User: A methionine sits just ahead of two adjacent cysteines in a loop of ArsD, the bacterial arsenical resistance operon repressor. What does an antibody Fv need to bind around it?

Target: MKKLTIYDPAMCCPTGVCGTDVDTKLVQLASFLGALDKSVFEVNRYGLTTEPAQYVSNVQVATMLKSEGVDVLPLVFLNDELLFSKDYPTVPTLSSKLGLASFSLFNK

Starting Fv: VH: EVQLVESGGGLVQPGRSLRLSCTASGFTSSNDYNSWVRQAPGKGLEWVAEINKNKHSFHTEYAESVKGRFTISRDDSKSIVYLQMNSLRTEDTALYYCTRMYYGFGDDDSGFFYEVEVWGKGTTVTVSS VL: DIQMTQSPSSVSASVGDRVTITCRASQSVGYGLNWYQQKPGKAPKLLIYAASILASGVPSRFSGSGSGTDFTLTISSLQPEDFASYFCQQRYKIPRTFGGGTKVEME

Structure prediction before any mutation:
């Protein structure tokens, strides 16, 4: 089971549709995460405003927040390895890091 | 310690415009979160608008009752947040507070962080014919 | 919009009393709920964020609990400076809606 964990910034709209403006990048990411095979991937997604305890309990996250501030967010981990920081990855990039061969089609 | 001072309130006729300013003093950060909240006389609190910085751009959101009429903006060089209020209506009459939220970090080994939220004392807007 | 229903609208209490205020959201807000105190003629002051975390400088007699749709603010032993109005606010979705308020007043 691969564990994908995302630490969102404060006041984040992870669905991309929480306000009047639609954030297409976040909509695409949310759709991709929702479509992942749950028998292969466990997806955990936290918001700093709503789940601050999760940021403290992960020593690496807490250390990065203390040293670099909240601008280090978002943070994306796979099996406790940091994959991305400061910006969300595109779906093709994240898919490649997850080892999903079907996403090679998005590079063309 | 951040302190906020609102200005620009007053008495105006319906259909007119006002611009509110929220000036911050003390510690400020470009990555803090700003909002306007209003309170009509004898009423509860109503969130009006917010602005936050997402790396290189500002993201804004508005209450439905003010969307299209009000614009929140900020000038980081002056440490000022604005609320431009156009096409004012009598139901916009309220005490307008600006707020600023940011995160601090504790000095202990736990790596604990905490939320700080500061409110100004408010500026009164009265819309009356 | 997420409706925040706060109860009671007022409570009469004495110094030393345990006071409990509830806030109910029309849909889940996770832990994204703040509590504020407002004294007459003053701006609101943050008491509790993320449902249960005390803001800096807030006395330990204040506590918050709950998640999802049902939230509670408790004052374990009311002090003279605690007579005020209290508001919840959800921070999960736009608009960031407030509850209608609870006035805590001297019996």
């Amino acid at each position: 089971m691969k564990k994908l964990t995302i630490y969102d910034p404060a006041m984040c709209c992870p669905t991309g549709v929480c306000g009047t403006d639609v954030d297409t990048k976040l909509v695409q990411l949310a759709s991709f995460l929702g479509a992942l095979d749950k028998s292969v991937f466990e997806v955990n997604r936290y918001g700093l405003t709503t789940e601050p305890a999760q940021y403290v309990s992960n020593v690496q996250v807490a250390t990065m927040l203390k040293s670099e501030g909240v601008d280090v967010l978002p943070l994306v981990f796979l099996n406790d390895e940091l994959l991305f920081s400061k910006d969300y990855p595109t779906v093709p990039t994240l898919s490649s890091k997850l080892g999903l061969a079907s996403f090679s089609l998005f590079n063309k | 310690e951040v302190q906020l001072v609102e200005s620009g309130g007053g008495l105006v006729q319906p259909g007119r415009s006002l611009r509110l300013s929220c000036t911050a003093s003390g510690f400020t950060s470009s990555n803090d979160y700003n909002s306007w909240v209003r309170q009509a006389p004898g009423k509860g609190l109503e969130w009006v608008a917010e602005i936050n910085k997402n790396k290189h751009s500002f993201h804004t959101e508005y209450a439905e009752s003010v969307k299209g009429r009000f614009t929140i903006s900020r000038d980081d060089s002056k440490s000022i947040v604005y609320l431009q209020m156009n096409s004012l209506r009598t139901e916009d009459t309220a005490l307008y507070y600006c707020t600023r939220m940011y995160y601090g970090f504790g000095d202990d080994d736990s790596g604990f962080f905490y939320e700080v939220e500061v409110w100004g004392k408010g500026t009164t807007v009265t819309v009356s014919s | 919009d997420i409706q925040m229903t706060q109860s009671p609208s007022s409570v009469s209490a004495s110094v030393g009393d345990r006071v409990t205020i509830t806030c109910r959201a029309s849909q889940s807000v996770g832990y994204g709920l703040n509590w504020y105190q407002q004294k007459p003629g003053k701006a609101p002051k943050l008491l509790i964020y993320a449902a249960s975390i005390l803001a800096s400088g807030v006395p330990s007699r204040f506590s918050g609990s709950g998640s999802g749709t049902d939230f509670t603010l408790t004052i374990s032993s009311l002090q003279p400076e605690d007579f005020a109005s209290y508001f919840c606010q959800q921070r999960y979705k736009i608009p960031r809606t407030f509850g209608g308020g609870t006035k805590v007043e001297m019996e």

Expert: We can compare replacements against the running best, numbering each chain sequentially. Every structure and binding outcome here is a computational prediction rather than a measurement.

User: Heavy N31 touches and hydrogen-bonds to target D71. Does heavy N31Y retain, exceed or fall short of the starting design's binding?

Expert: It is predicted to retain it, so the start remains the running best. The tyrosine lies against target P9, V70 and D71, and this broader contact may offset the lost hydrogen bond.

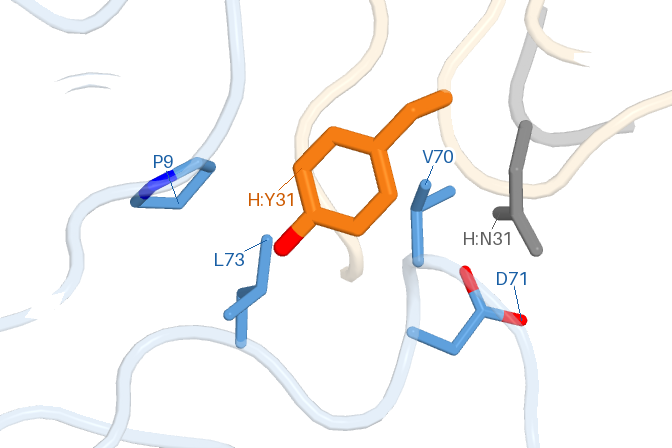
Heavy N31Y, with the old side chain gray, the new one orange, and target P9, V70, D71 and L73 blue. Throughout, dashed lines are the polar contacts of just the one model drawn; the text counts only contacts that most of the models share.

User: Light G30 has no steady contact with the target. Is the light G30S variant a stronger binder?

Expert: Yes, stronger in the predictions, and it becomes the running best. The serine hydrogen-bonds to target E51, while light Y31 and Y92 engage target T50. The hydroxyl may anchor CDR-L1, outweighing a bond lost at heavy Y33.

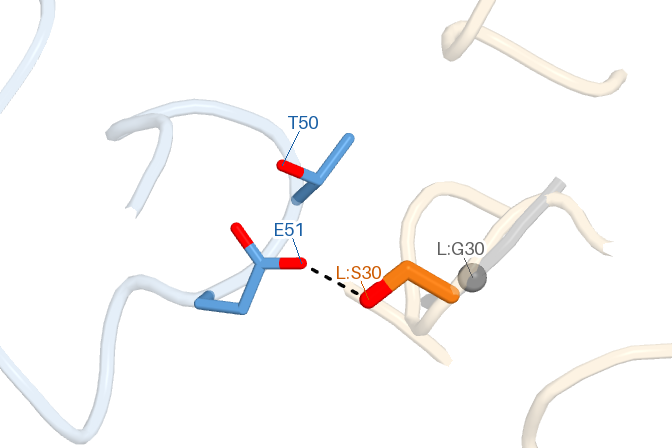
Light G30S beside target T50 and E51.

User: Light A50 rests against target P52. Would light A50Y bind more weakly or more strongly?

Expert: Far more weakly, the predictions suggest. No reliable pose emerges, so the new contacts are unknown, but a ring may not fit where a methyl group meets the proline.

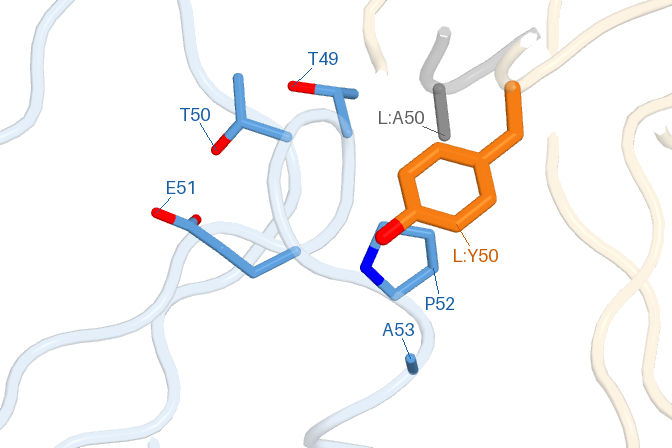
Light A50Y with target T49, T50, E51, P52 and A53.

User: Heavy N31 contacts target V70 and D71, heavy N52 grazes target M11, and light S30 bonds to target E51. Are heavy N31Y, heavy N52I and light S30Y together likely to hurt?

Expert: Yes, they are expected to hurt badly, and the binding geometry becomes uncertain. Heavy N31Y alone is tolerated on the starting design, which casts suspicion on the other two without isolating either.

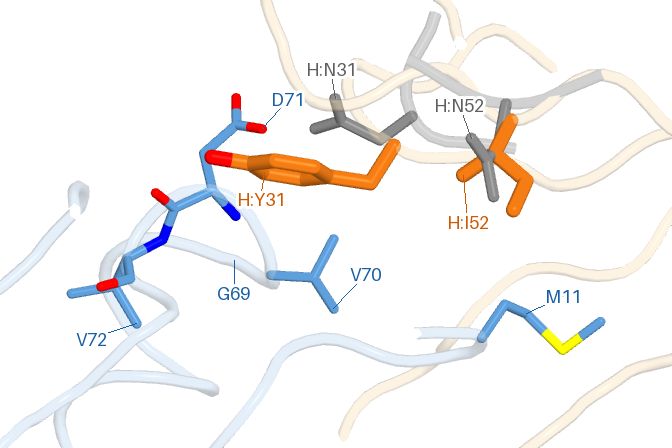
Heavy N31Y and N52I laid onto the earlier design's pose, with target M11, G69, V70, D71 and V72.

User: Heavy Y114 makes no consistent target contact. Suppose heavy Y114G were present. Would this be a poorer binder?

Expert: Yes, a far poorer one as modelled, with no dependable pose. Target contacts don't explain this; perhaps the tyrosine supports CDR-H3 and flexible glycine lets it lose shape.

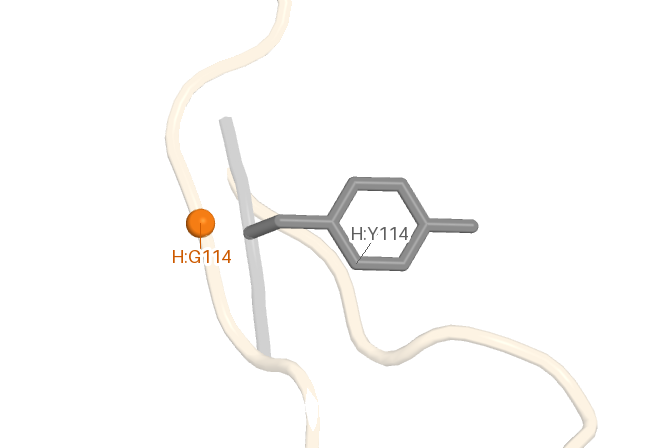
Heavy Y114G, with no target residue close enough to draw.

User: Light R96 lies against target M11. Does light R96K match, exceed or fall short of the running best?

Expert: Its predicted binding falls short. Lysine only brushes target C12, heavy M101 leaves target M11, and heavy K55 loses its salt bridge to target D87. Since the charge is unchanged, arginine's longer reach and flat tip probably matter.

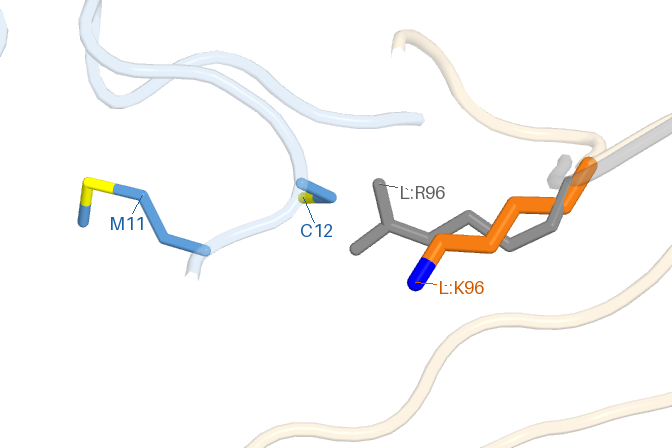
Light R96K beside target M11 and C12.

User: Light S30 bonds to target E51, light I53 skims target P52, and light K93 has no stable target partner. Do light S30K, I53F and K93T make a stronger binder?

Expert: Yes, it is computed to be stronger, and all three carry forward. The lysine forms a salt bridge with target E51, the phenylalanine covers target P52, and the threonine just reaches target C18. Charge pairing and a ring against proline are both plausible gains, but this round cannot separate them.

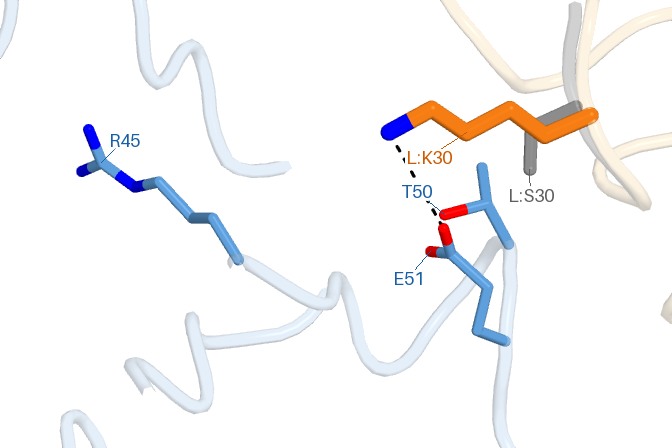
Light S30K with target R45, T50 and E51.

User: Heavy F113 nestles against target L48, P52 and V56. Would heavy F113W weaken or strengthen binding?

Expert: Weaken it greatly, by prediction. Tryptophan keeps target L48 and P52 but loses V56, suggesting that the larger ring sits poorly in this hydrophobic patch.

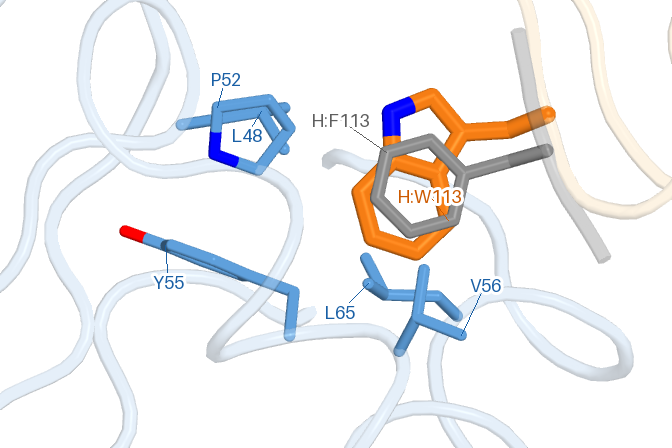
Heavy F113W among target L48, P52, Y55, V56 and L65.

User: Heavy F112 touches target A62. Is heavy F112Y likely to hurt the interaction?

Expert: No, predicted binding stays about the same, and the running best stands. The tyrosine finds no lasting target contact, so the touch on target A62 may be worth little.

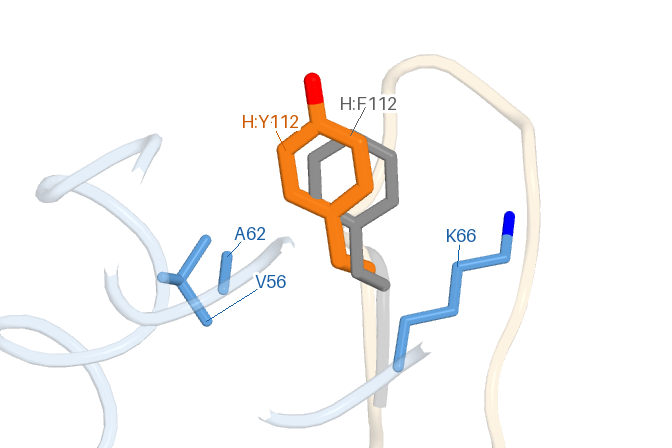
Heavy F112Y with target V56, A62 and K66.

User: Suppose heavy F112S removed that ring from target A62 altogether. Would the binder be poorer?

Expert: No, it is modelled as about equally good, and phenylalanine stays. Serine also makes no steady contact, supporting the idea that this ring is dispensable.

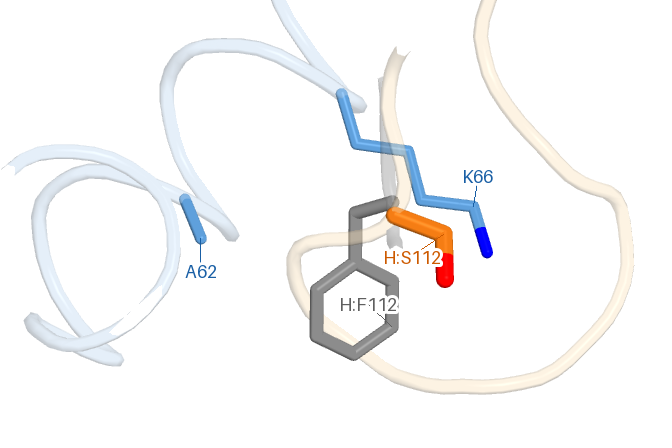
Heavy F112S with target A62 and K66.

User: Heavy Y103 sits against target A10 and L48. Does heavy Y103L retain the running best's binding, exceed it or fall short?

Expert: It is predicted to fall far short, with no trustworthy pose to inspect. Leucine is hydrophobic too, so tyrosine's shape, length or hydroxyl is probably needed.

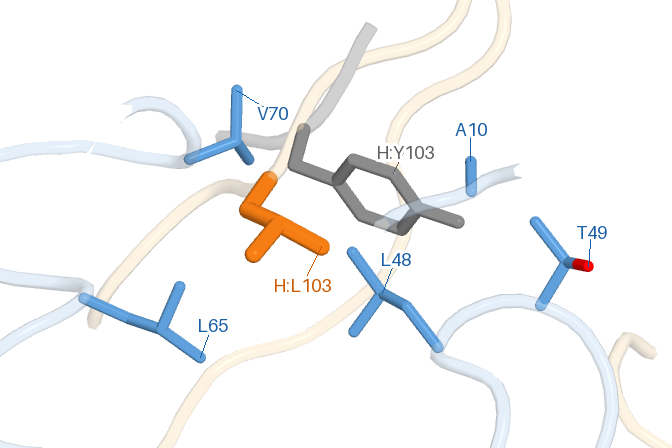
Heavy Y103L among target A10, L48, T49, L65 and V70.

User: Light K30 pairs with target E51, light F53 covers target P52, and light I94 grazes target C18. Is a variant with light K30S, F53Y and I94P stronger?

Expert: No, equivalent in the predictions, so none is kept. Serine hydrogen-bonds to target E51 and the T50 backbone, tyrosine still covers target P52, and proline meets target C18. Hydrogen bonds may substitute for the salt bridge, though the replacements could mask one another.

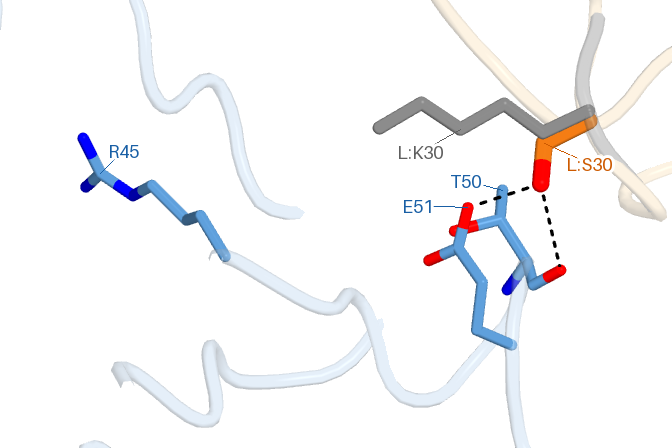
Light K30S with target R45, T50 and E51.

User: Heavy N52 only brushes target M11. Would heavy N52L bind more weakly or more strongly?

Expert: More strongly, as computed, making it the running best. Leucine presses against target M11 and C12, whose sulfur-bearing side chains likely prefer a nonpolar neighbour to an amide. Nearby, heavy N31 engages target A10 and heavy S30 takes over the bond to target D71, while light R96 stops packing against target M11.

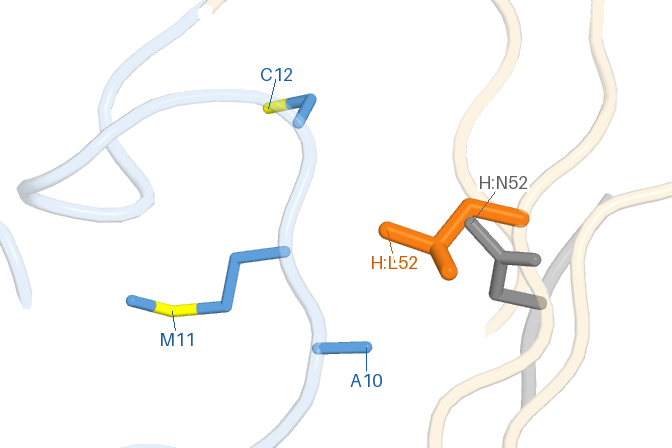
Heavy N52L beside target A10, M11 and C12.

User: Heavy F113 contacts target L48, P52 and V56, light R91 skims target T49 and T50, and light Y92 rests on target P14 and T50. Are heavy F113M, light R91S and light Y92F likely to hurt?

Expert: Yes, binding is expected to weaken. Each new residue keeps the same partners, but hydrogen bonds vanish between heavy Y103 and target T49 and between light Y31 and target T50. Those losses may explain the decline, though no single replacement can be blamed.

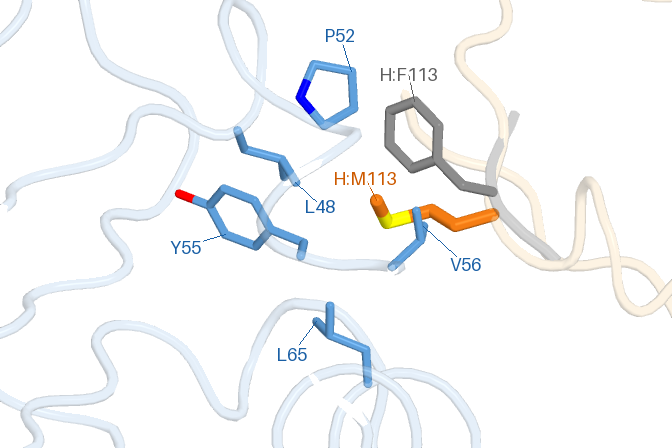
Heavy F113M among target L48, P52, Y55, V56 and L65.

User: Suppose light R91F alone replaced the arginine skimming target T49 and T50. Would the binder be poorer?

Expert: Yes, far poorer by prediction. The ring meets target T49, but backbone hydrogen bonds break between light Y31 and target T50 and between light I94 and target C12. A rigid, nonpolar ring here may displace the surrounding loops.

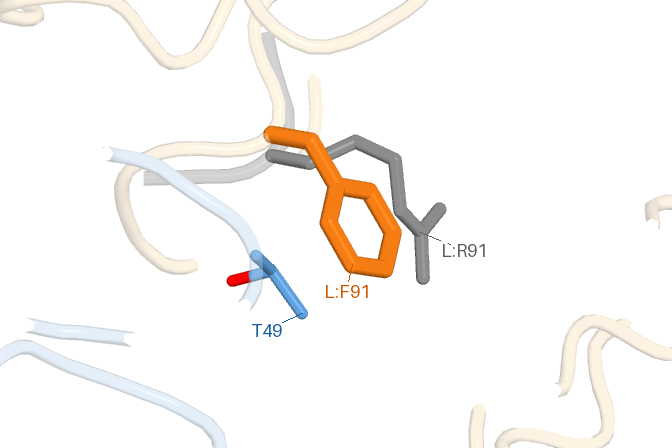
Light R91F beside target T49.

User: Which design ranks best overall?

Expert: The one carrying heavy N52L and light G30K, I53F and K93T, which is predicted to bind far better than the start, with a confidently modelled interface.

Final Fv: VH: EVQLVESGGGLVQPGRSLRLSCTASGFTSSNDYNSWVRQAPGKGLEWVAEILKNKHSFHTEYAESVKGRFTISRDDSKSIVYLQMNSLRTEDTALYYCTRMYYGFGDDDSGFFYEVEVWGKGTTVTVSS VL: DIQMTQSPSSVSASVGDRVTITCRASQSVKYGLNWYQQKPGKAPKLLIYAASFLASGVPSRFSGSGSGTDFTLTISSLQPEDFASYFCQQRYTIPRTFGGGTKVEME

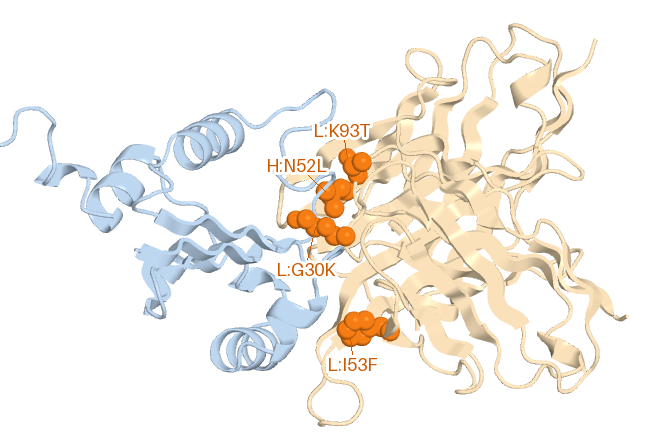
The whole final complex, with the target pale blue, the binder pale orange and side chains that differ from the start as orange spheres.

User: So what does this target want from a binder?

Expert: Around target M11 and C12, the predictions favor nonpolar leucine at heavy 52 and arginine at light 96, which hydrogen-bonds to their backbone in the final design. On the hydrophobic surface around target L48, they favor tyrosine at heavy 103 and phenylalanine at heavy 113. Target E51 suits serine or lysine at light 30. Target P52 suits a small residue at light 50 and possibly an aromatic one at light 53. Heavy 31 and 112 tolerate the replacements tried.

The predictions argue against bulky rings at light 50 and 91, tryptophan at heavy 113, leucine at heavy 103 and lysine at light 96. They also disfavor glycine at heavy 114, where tyrosine appears to matter without any steady hold on the target.